Tuning a minibinder against a LexA family protein

The target is a LexA family protein from Variovorax, possibly just one domain of it. Its binding site is mostly helical, with a few loop residues, and faces helices 1 and 4 of an 89-residue minibinder.

Target sequence: MTTKLTAKQTAVLNFMQQFEAENDNMPTMPVIARHFGYASTNAANDHVQALVRAGRLERLQGQVGFRFTREATA

Starting binder: SSEEEEAESDLRDLLTGALSSAKLNKIAGAKTEEEILALSDEEELPAIRTLVQIFKLFRAEGPKAVEKIMDLVTEFNKLVLAARAAAKS

The two are predicted to dock like this:
Amino acid sequence: MTTKLTAKQTAVLNFMQQFEAENDNMPTMPVIARHFGYASTNAANDHVQALVRAGRLERLQGQVGFRFTREATA
Amino acid sequence: SSEEEEAESDLRDLLTGALSSAKLNKIAGAKTEEEILALSDEEELPAIRTLVQIFKLFRAEGPKAVEKIMDLVTEFNKLVLAARAAAKS
Repeated sequence: MTTKLTAKQTAVLNFMQQFEAENDNMPTMPVIARHFGYASTNAANDHVQALVRAGRLERLQGQVGFRFTREATA
Repeated sequence: SSEEEEAESDLRDLLTGALSSAKLNKIAGAKTEEEILALSDEEELPAIRTLVQIFKLFRAEGPKAVEKIMDLVTEFNKLVLAARAAAKS
């Protein structure tokens, strides 16, 4: 039903939640990549896409970015 | 081992959204609960107690503990968010 997240996907979700709480905006792909030491933003984007597929994030309409779904806060 | 190193890296990634690597290293290196509590502010204590539970479980079970730890990591993240909200108010 709801998809079980991997440890890496959970780590990205947790970081995004803490970042949003502290900064009042979502981190960009470069910010995520820098935090985890990814060589490129592709790895960050892959994890964010997995979170969207798992129902924890949704893409904003008409602009760049994502927001948490109700499931991401449970 | 390589598997243990990967699991430790995953655990660190799970926790560094909430606490700096430097603070996590100090807490992970402490031998007693008293040492751990000395590293903490009062607002952080519930989160730090959960972190101690996470480290104890990981030490006891190694890489297999990551799946069991996930509920505790969720609780830890919520407790850090609550501590930061309290500090702002």

All structures and binding effects here are computed, and would take experiments to confirm. Each variant makes one binder mutation in the parent sequence, meaning the best design so far.

1. Problem: How does M70->Q change affinity for the target? Solution: It probably lowers it. In helix 4, the binder's M70 rests against target T10, while the glutamine variant has no reliably modelled placement. A polar amide may be a poor substitute for methionine's greasy chain.

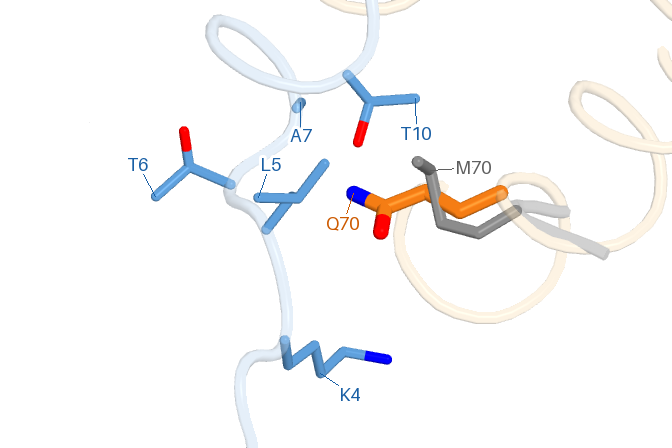
M70->Q near target T6, A7 and T10, with the old side chain gray, the new one orange and target residues blue. The close-ups each come from a single predicted structure, whose polar contacts are dashed; the text counts only contacts that most of the models share.

2. Problem: Would R84->E strengthen how the binder grips the target? Solution: No, the predicted grip is far weaker. R84, in helix 4, forms a salt bridge with target E22 and a hydrogen bond with target Q18. Glutamate leaves the binding arrangement uncertain, plausibly because its negative charge repels E22.

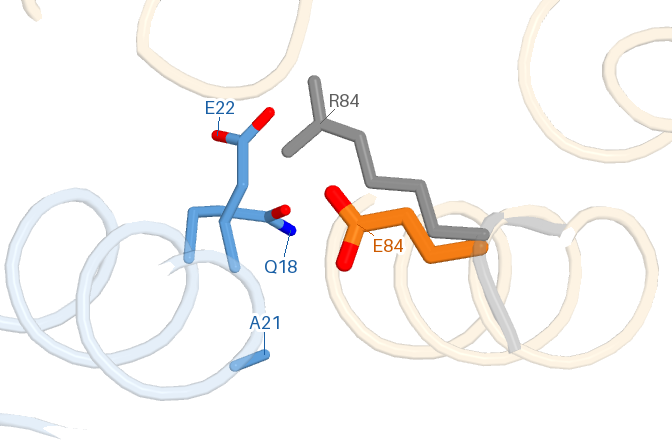
R84->E laid onto the parent's pose, beside target Q18, A21 and E22.

3. Problem: If the L45->D variant were made, would it lose grip on the target? Solution: No, its grip is expected to tighten, and it becomes the parent sequence. Neither residue at this loop position steadily touches the target. Elsewhere, binder S9 and D13 gain hydrogen bonds to target K8 and Y38 respectively, while some contacts with target H35 and Q18 disappear. No direct contact explains the gain.

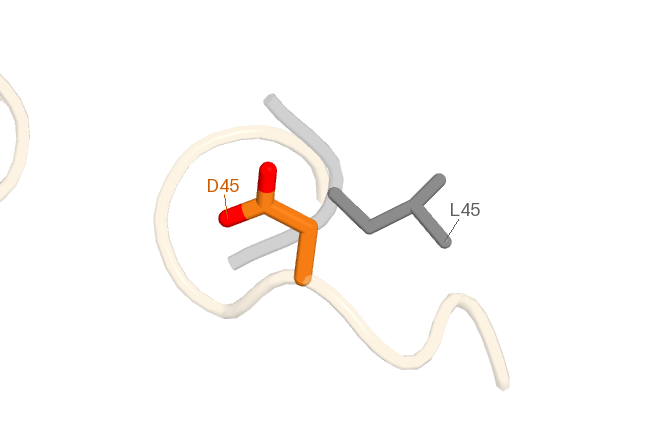
L45->D, with no target residue close enough to draw.

4. Problem: At a best estimate, does N77->F strengthen, weaken or preserve binding? Solution: It weakens it greatly, by this estimate. From helix 4, N77 hydrogen-bonds to target N14, Q17 and Q18. Phenylalanine's ring cannot replace those bonds, which may be why no dependable complex emerges.

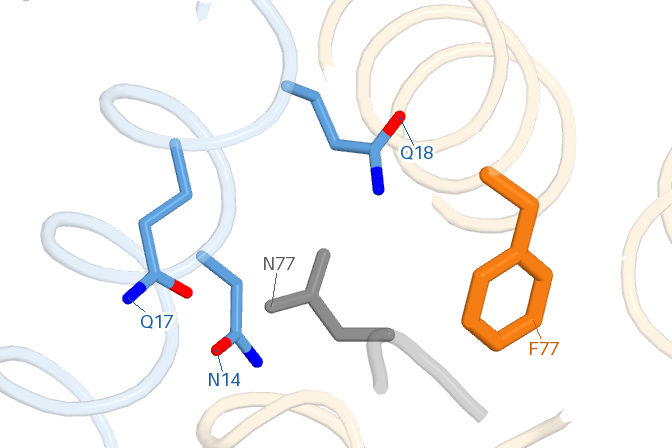
N77->F laid onto the parent's pose, beside target N14, Q17 and Q18.

5. Problem: Does S21->V favour binding or disfavour it? Solution: The prediction is that it disfavours it. S21, in helix 1, both touches and hydrogen-bonds to target Q18, whereas valine only touches it. Losing the hydroxyl seems to outweigh a new contact between binder T16 and target F36.

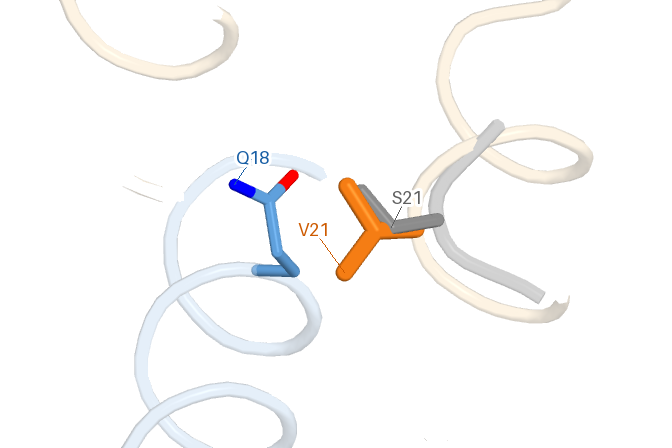
S21->V beside target Q18.

6. Problem: How does N77->G change affinity? Solution: It probably lowers it sharply. Glycine has no side chain to bond with target N14, Q17 and Q18, and the binder's position becomes doubtful. Since both a large ring and glycine fare badly, the amide's hydrogen bonds are likely what matters.

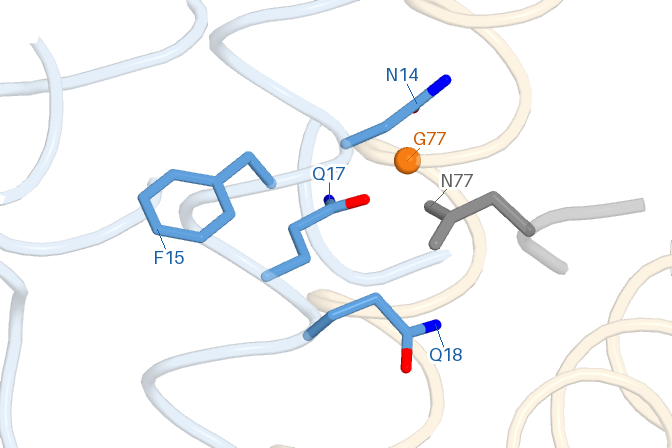
N77->G laid onto the parent's pose, near target N14, F15, Q17 and Q18.

7. Problem: Would L14->Y strengthen the binder's grip? Solution: No, it greatly weakens the modelled grip. L14, in helix 1, nestles against target A7, T10 and A11. Tyrosine yields no convincing fit, perhaps because its rigid ring is too large for a spot so close to the target helix.

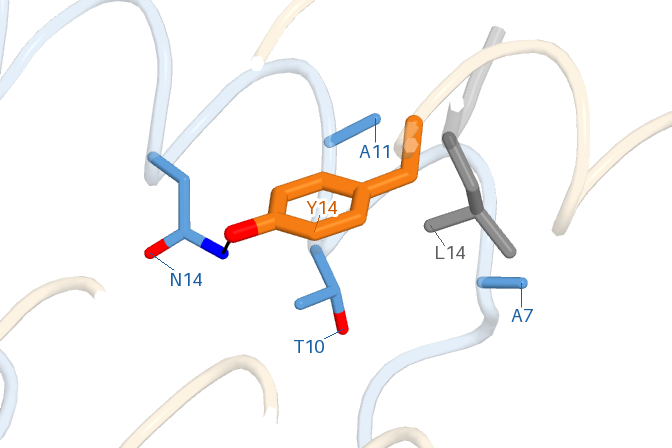
L14->Y near target A7, T10, A11 and N14.

8. Problem: If the L14->F variant were made, would it lose grip? Solution: Yes, its predicted grip loosens drastically. Leucine's fit against target A7, T10 and A11 again gives way to an uncertain placement. Phenylalanine lacks tyrosine's hydroxyl, so the ring itself looks like the trouble.

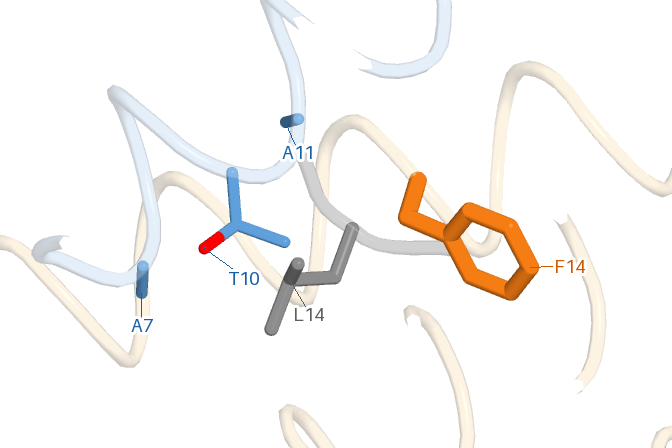
L14->F laid onto the parent's pose, beside target A7, T10 and A11.

9. Problem: What is the best estimate for R84->H: stronger, weaker or unchanged binding? Solution: Weaker, by this estimate. Histidine still touches target A21 and hydrogen-bonds to its backbone, but arginine's salt bridge to target E22 is gone. Binder L24 also loses contact with E22. A shorter, mostly neutral side chain apparently serves this acidic spot less well.

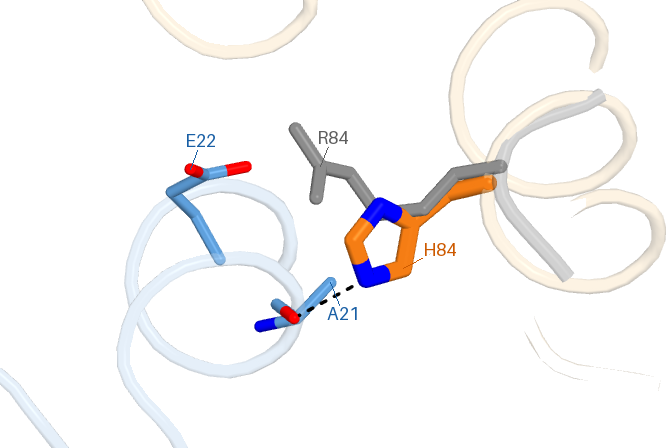
R84->H beside target A21 and E22.

10. Problem: Does S20->W favour binding or disfavour it? Solution: It strongly favours predicted binding and joins the parent sequence. Serine, in helix 1, only grazes target H35, whereas tryptophan lies against target F15, Q18, F19 and H35. Its broad ring probably shields this largely aromatic patch from water. Binder E67 also gains a salt bridge with target K4.

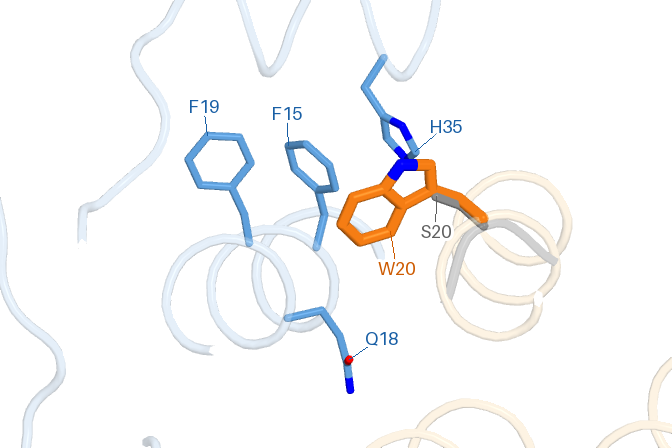
S20->W near target F15, Q18, F19 and H35.

11. Problem: How does W20->E change affinity? Solution: It probably lowers it a great deal. Glutamate gives up tryptophan's packing and merely brushes target H35. Binder S9 and D13 lose hydrogen bonds too, and new contacts from binder M70 and K88 to target T6 and D24 do not compensate. This supports the idea that the patch needs a broad nonpolar partner.

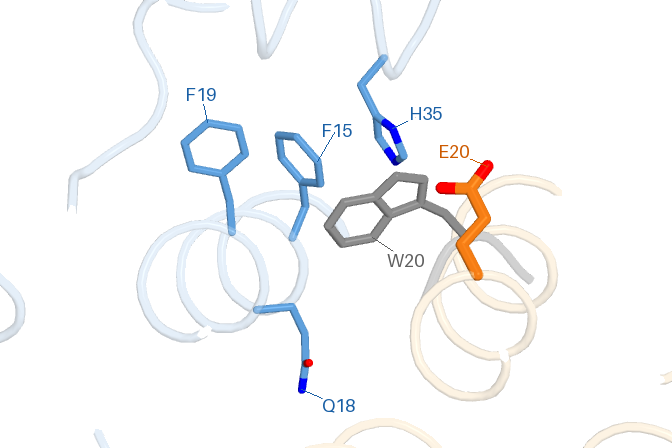
W20->E near target F15, Q18, F19 and H35.

12. Problem: Would D13->G strengthen the grip? Solution: No, it weakens the computed grip. D13, in helix 1, pairs with the charge of target K8, leans on target F36 and hydrogen-bonds to target Y38. Glycine only skims target A11 and F36, and binder S9 loses its backbone hydrogen bond to K8. The missing polar links likely explain the cost.

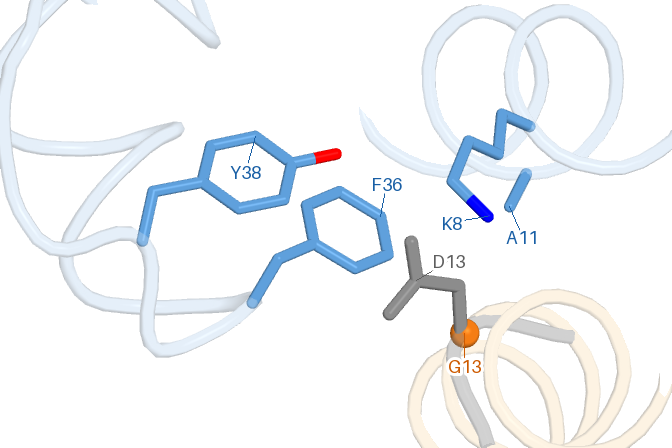
D13->G near target K8, A11, F36 and Y38.

13. Problem: If the L81->V variant were made, would it lose grip? Solution: Yes, its grip is expected to loosen greatly. L81, in helix 4, presses against target Q17 and Q18, while valine scarcely reaches Q18. Binder D10 adds packing against target K8, but that seemingly cannot make up for the lost reach.

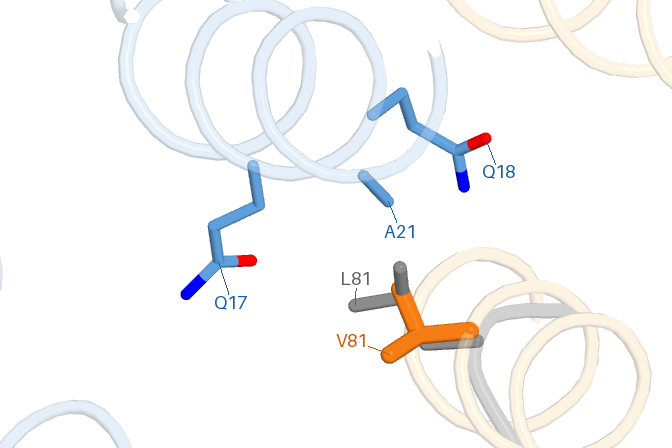
L81->V near target Q17, Q18 and A21.

14. Problem: At a best estimate, does L81->G strengthen, weaken or preserve binding? Solution: It weakens it severely, by this estimate. With leucine's packing against target Q17 and Q18 removed, the binder cannot be placed with confidence. Like valine, glycine is shorter than leucine and less suited to a helix, and either trait could contribute.

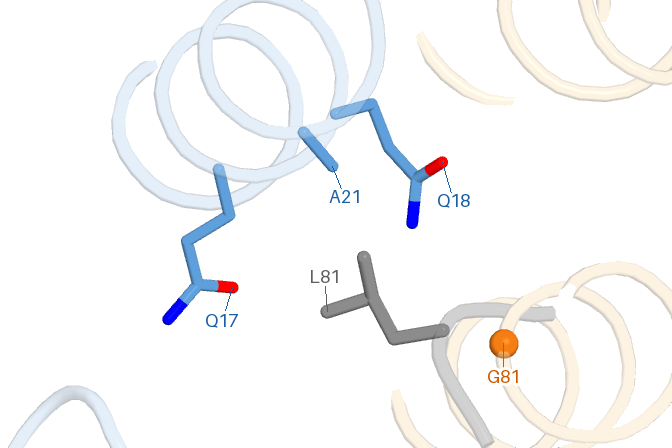
L81->G near target Q17, Q18 and A21.

15. Problem: Does L14->W favour binding or disfavour it? Solution: It heavily disfavours modelled binding. No trustworthy arrangement replaces leucine's contacts with target A7, T10 and A11. Tryptophan joins tyrosine and phenylalanine in suggesting that this spot lacks room for a ring.

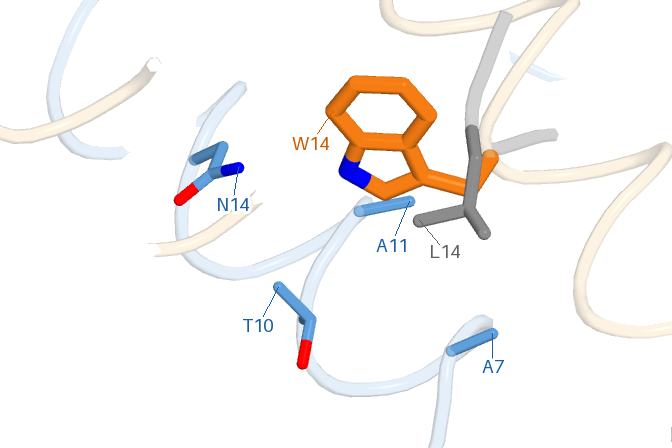
L14->W near target A7, T10, A11 and N14.

16. Problem: How does E67->D change affinity? Solution: It probably leaves it about unchanged, and the parent sequence keeps E67. In helix 4, the shorter aspartate loses glutamate's salt bridge to target K4 and finds no steady partner. That bridge therefore seems to contribute little.

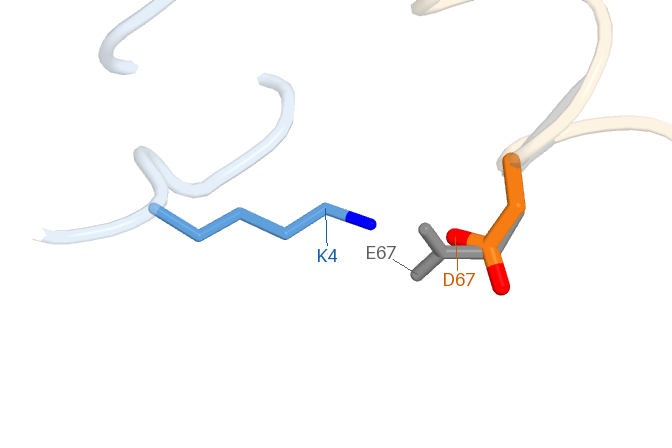
E67->D beside target K4.

17. Problem: Would G17->F strengthen the grip? Solution: Yes, it strengthens predicted binding and enters the parent sequence. Glycine, in helix 1, hardly meets target H35, while phenylalanine settles against target N14, F15 and Q18. Binder T16 gains contact with target F36, though binder S21 stops packing against Q18. The ring plausibly fills space that glycine leaves empty, one helical turn from binder W20.

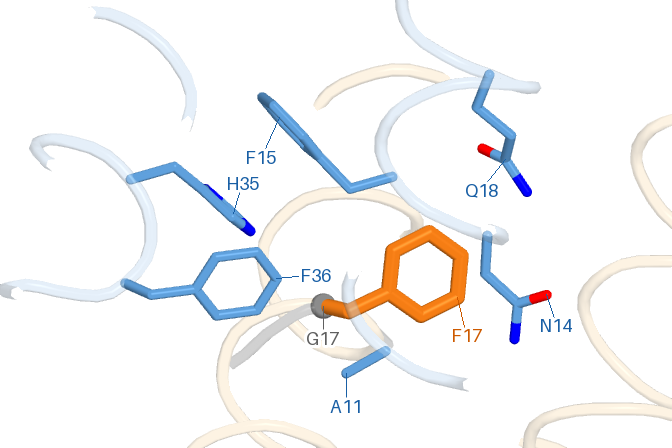
G17->F near target N14, F15, Q18, H35 and F36.

The best design overall carries L45->D, S20->W and G17->F. It is predicted to bind far better than the starting binder, with a confidently modelled interface.

Final binder: SSEEEEAESDLRDLLTFALWSAKLNKIAGAKTEEEILALSDEEEDPAIRTLVQIFKLFRAEGPKAVEKIMDLVTEFNKLVLAARAAAKS

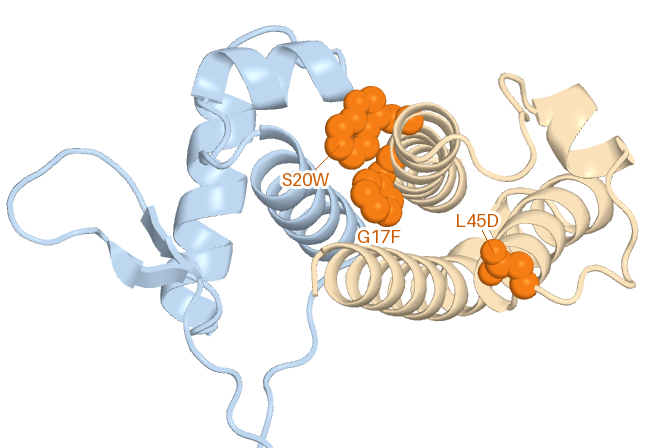
The final complex, with the target pale blue, the binder pale orange and the side chains changed from the start as orange spheres.

So what does this target want? On binder helix 1, the predictions favour aromatic rings at positions 17 and 20, against the surface around target F15, and leucine at 14, against target A7, T10 and A11. They also favour aspartate at 13 for target K8 and Y38, and serine's hydroxyl at 21 for target Q18.

On helix 4, they favour methionine over glutamine at 70, a hydrogen-bonding asparagine at 77, leucine's reach at 81 and a positive arginine at 84 facing target E22. The salt bridge from position 67 looks dispensable, and aspartate at loop position 45 helps for unclear reasons. The changes to avoid, by these predictions, are rings at 14, shorter side chains at 81, an acid at 20 or 84, and removal of the polar groups at 13, 21 and 77.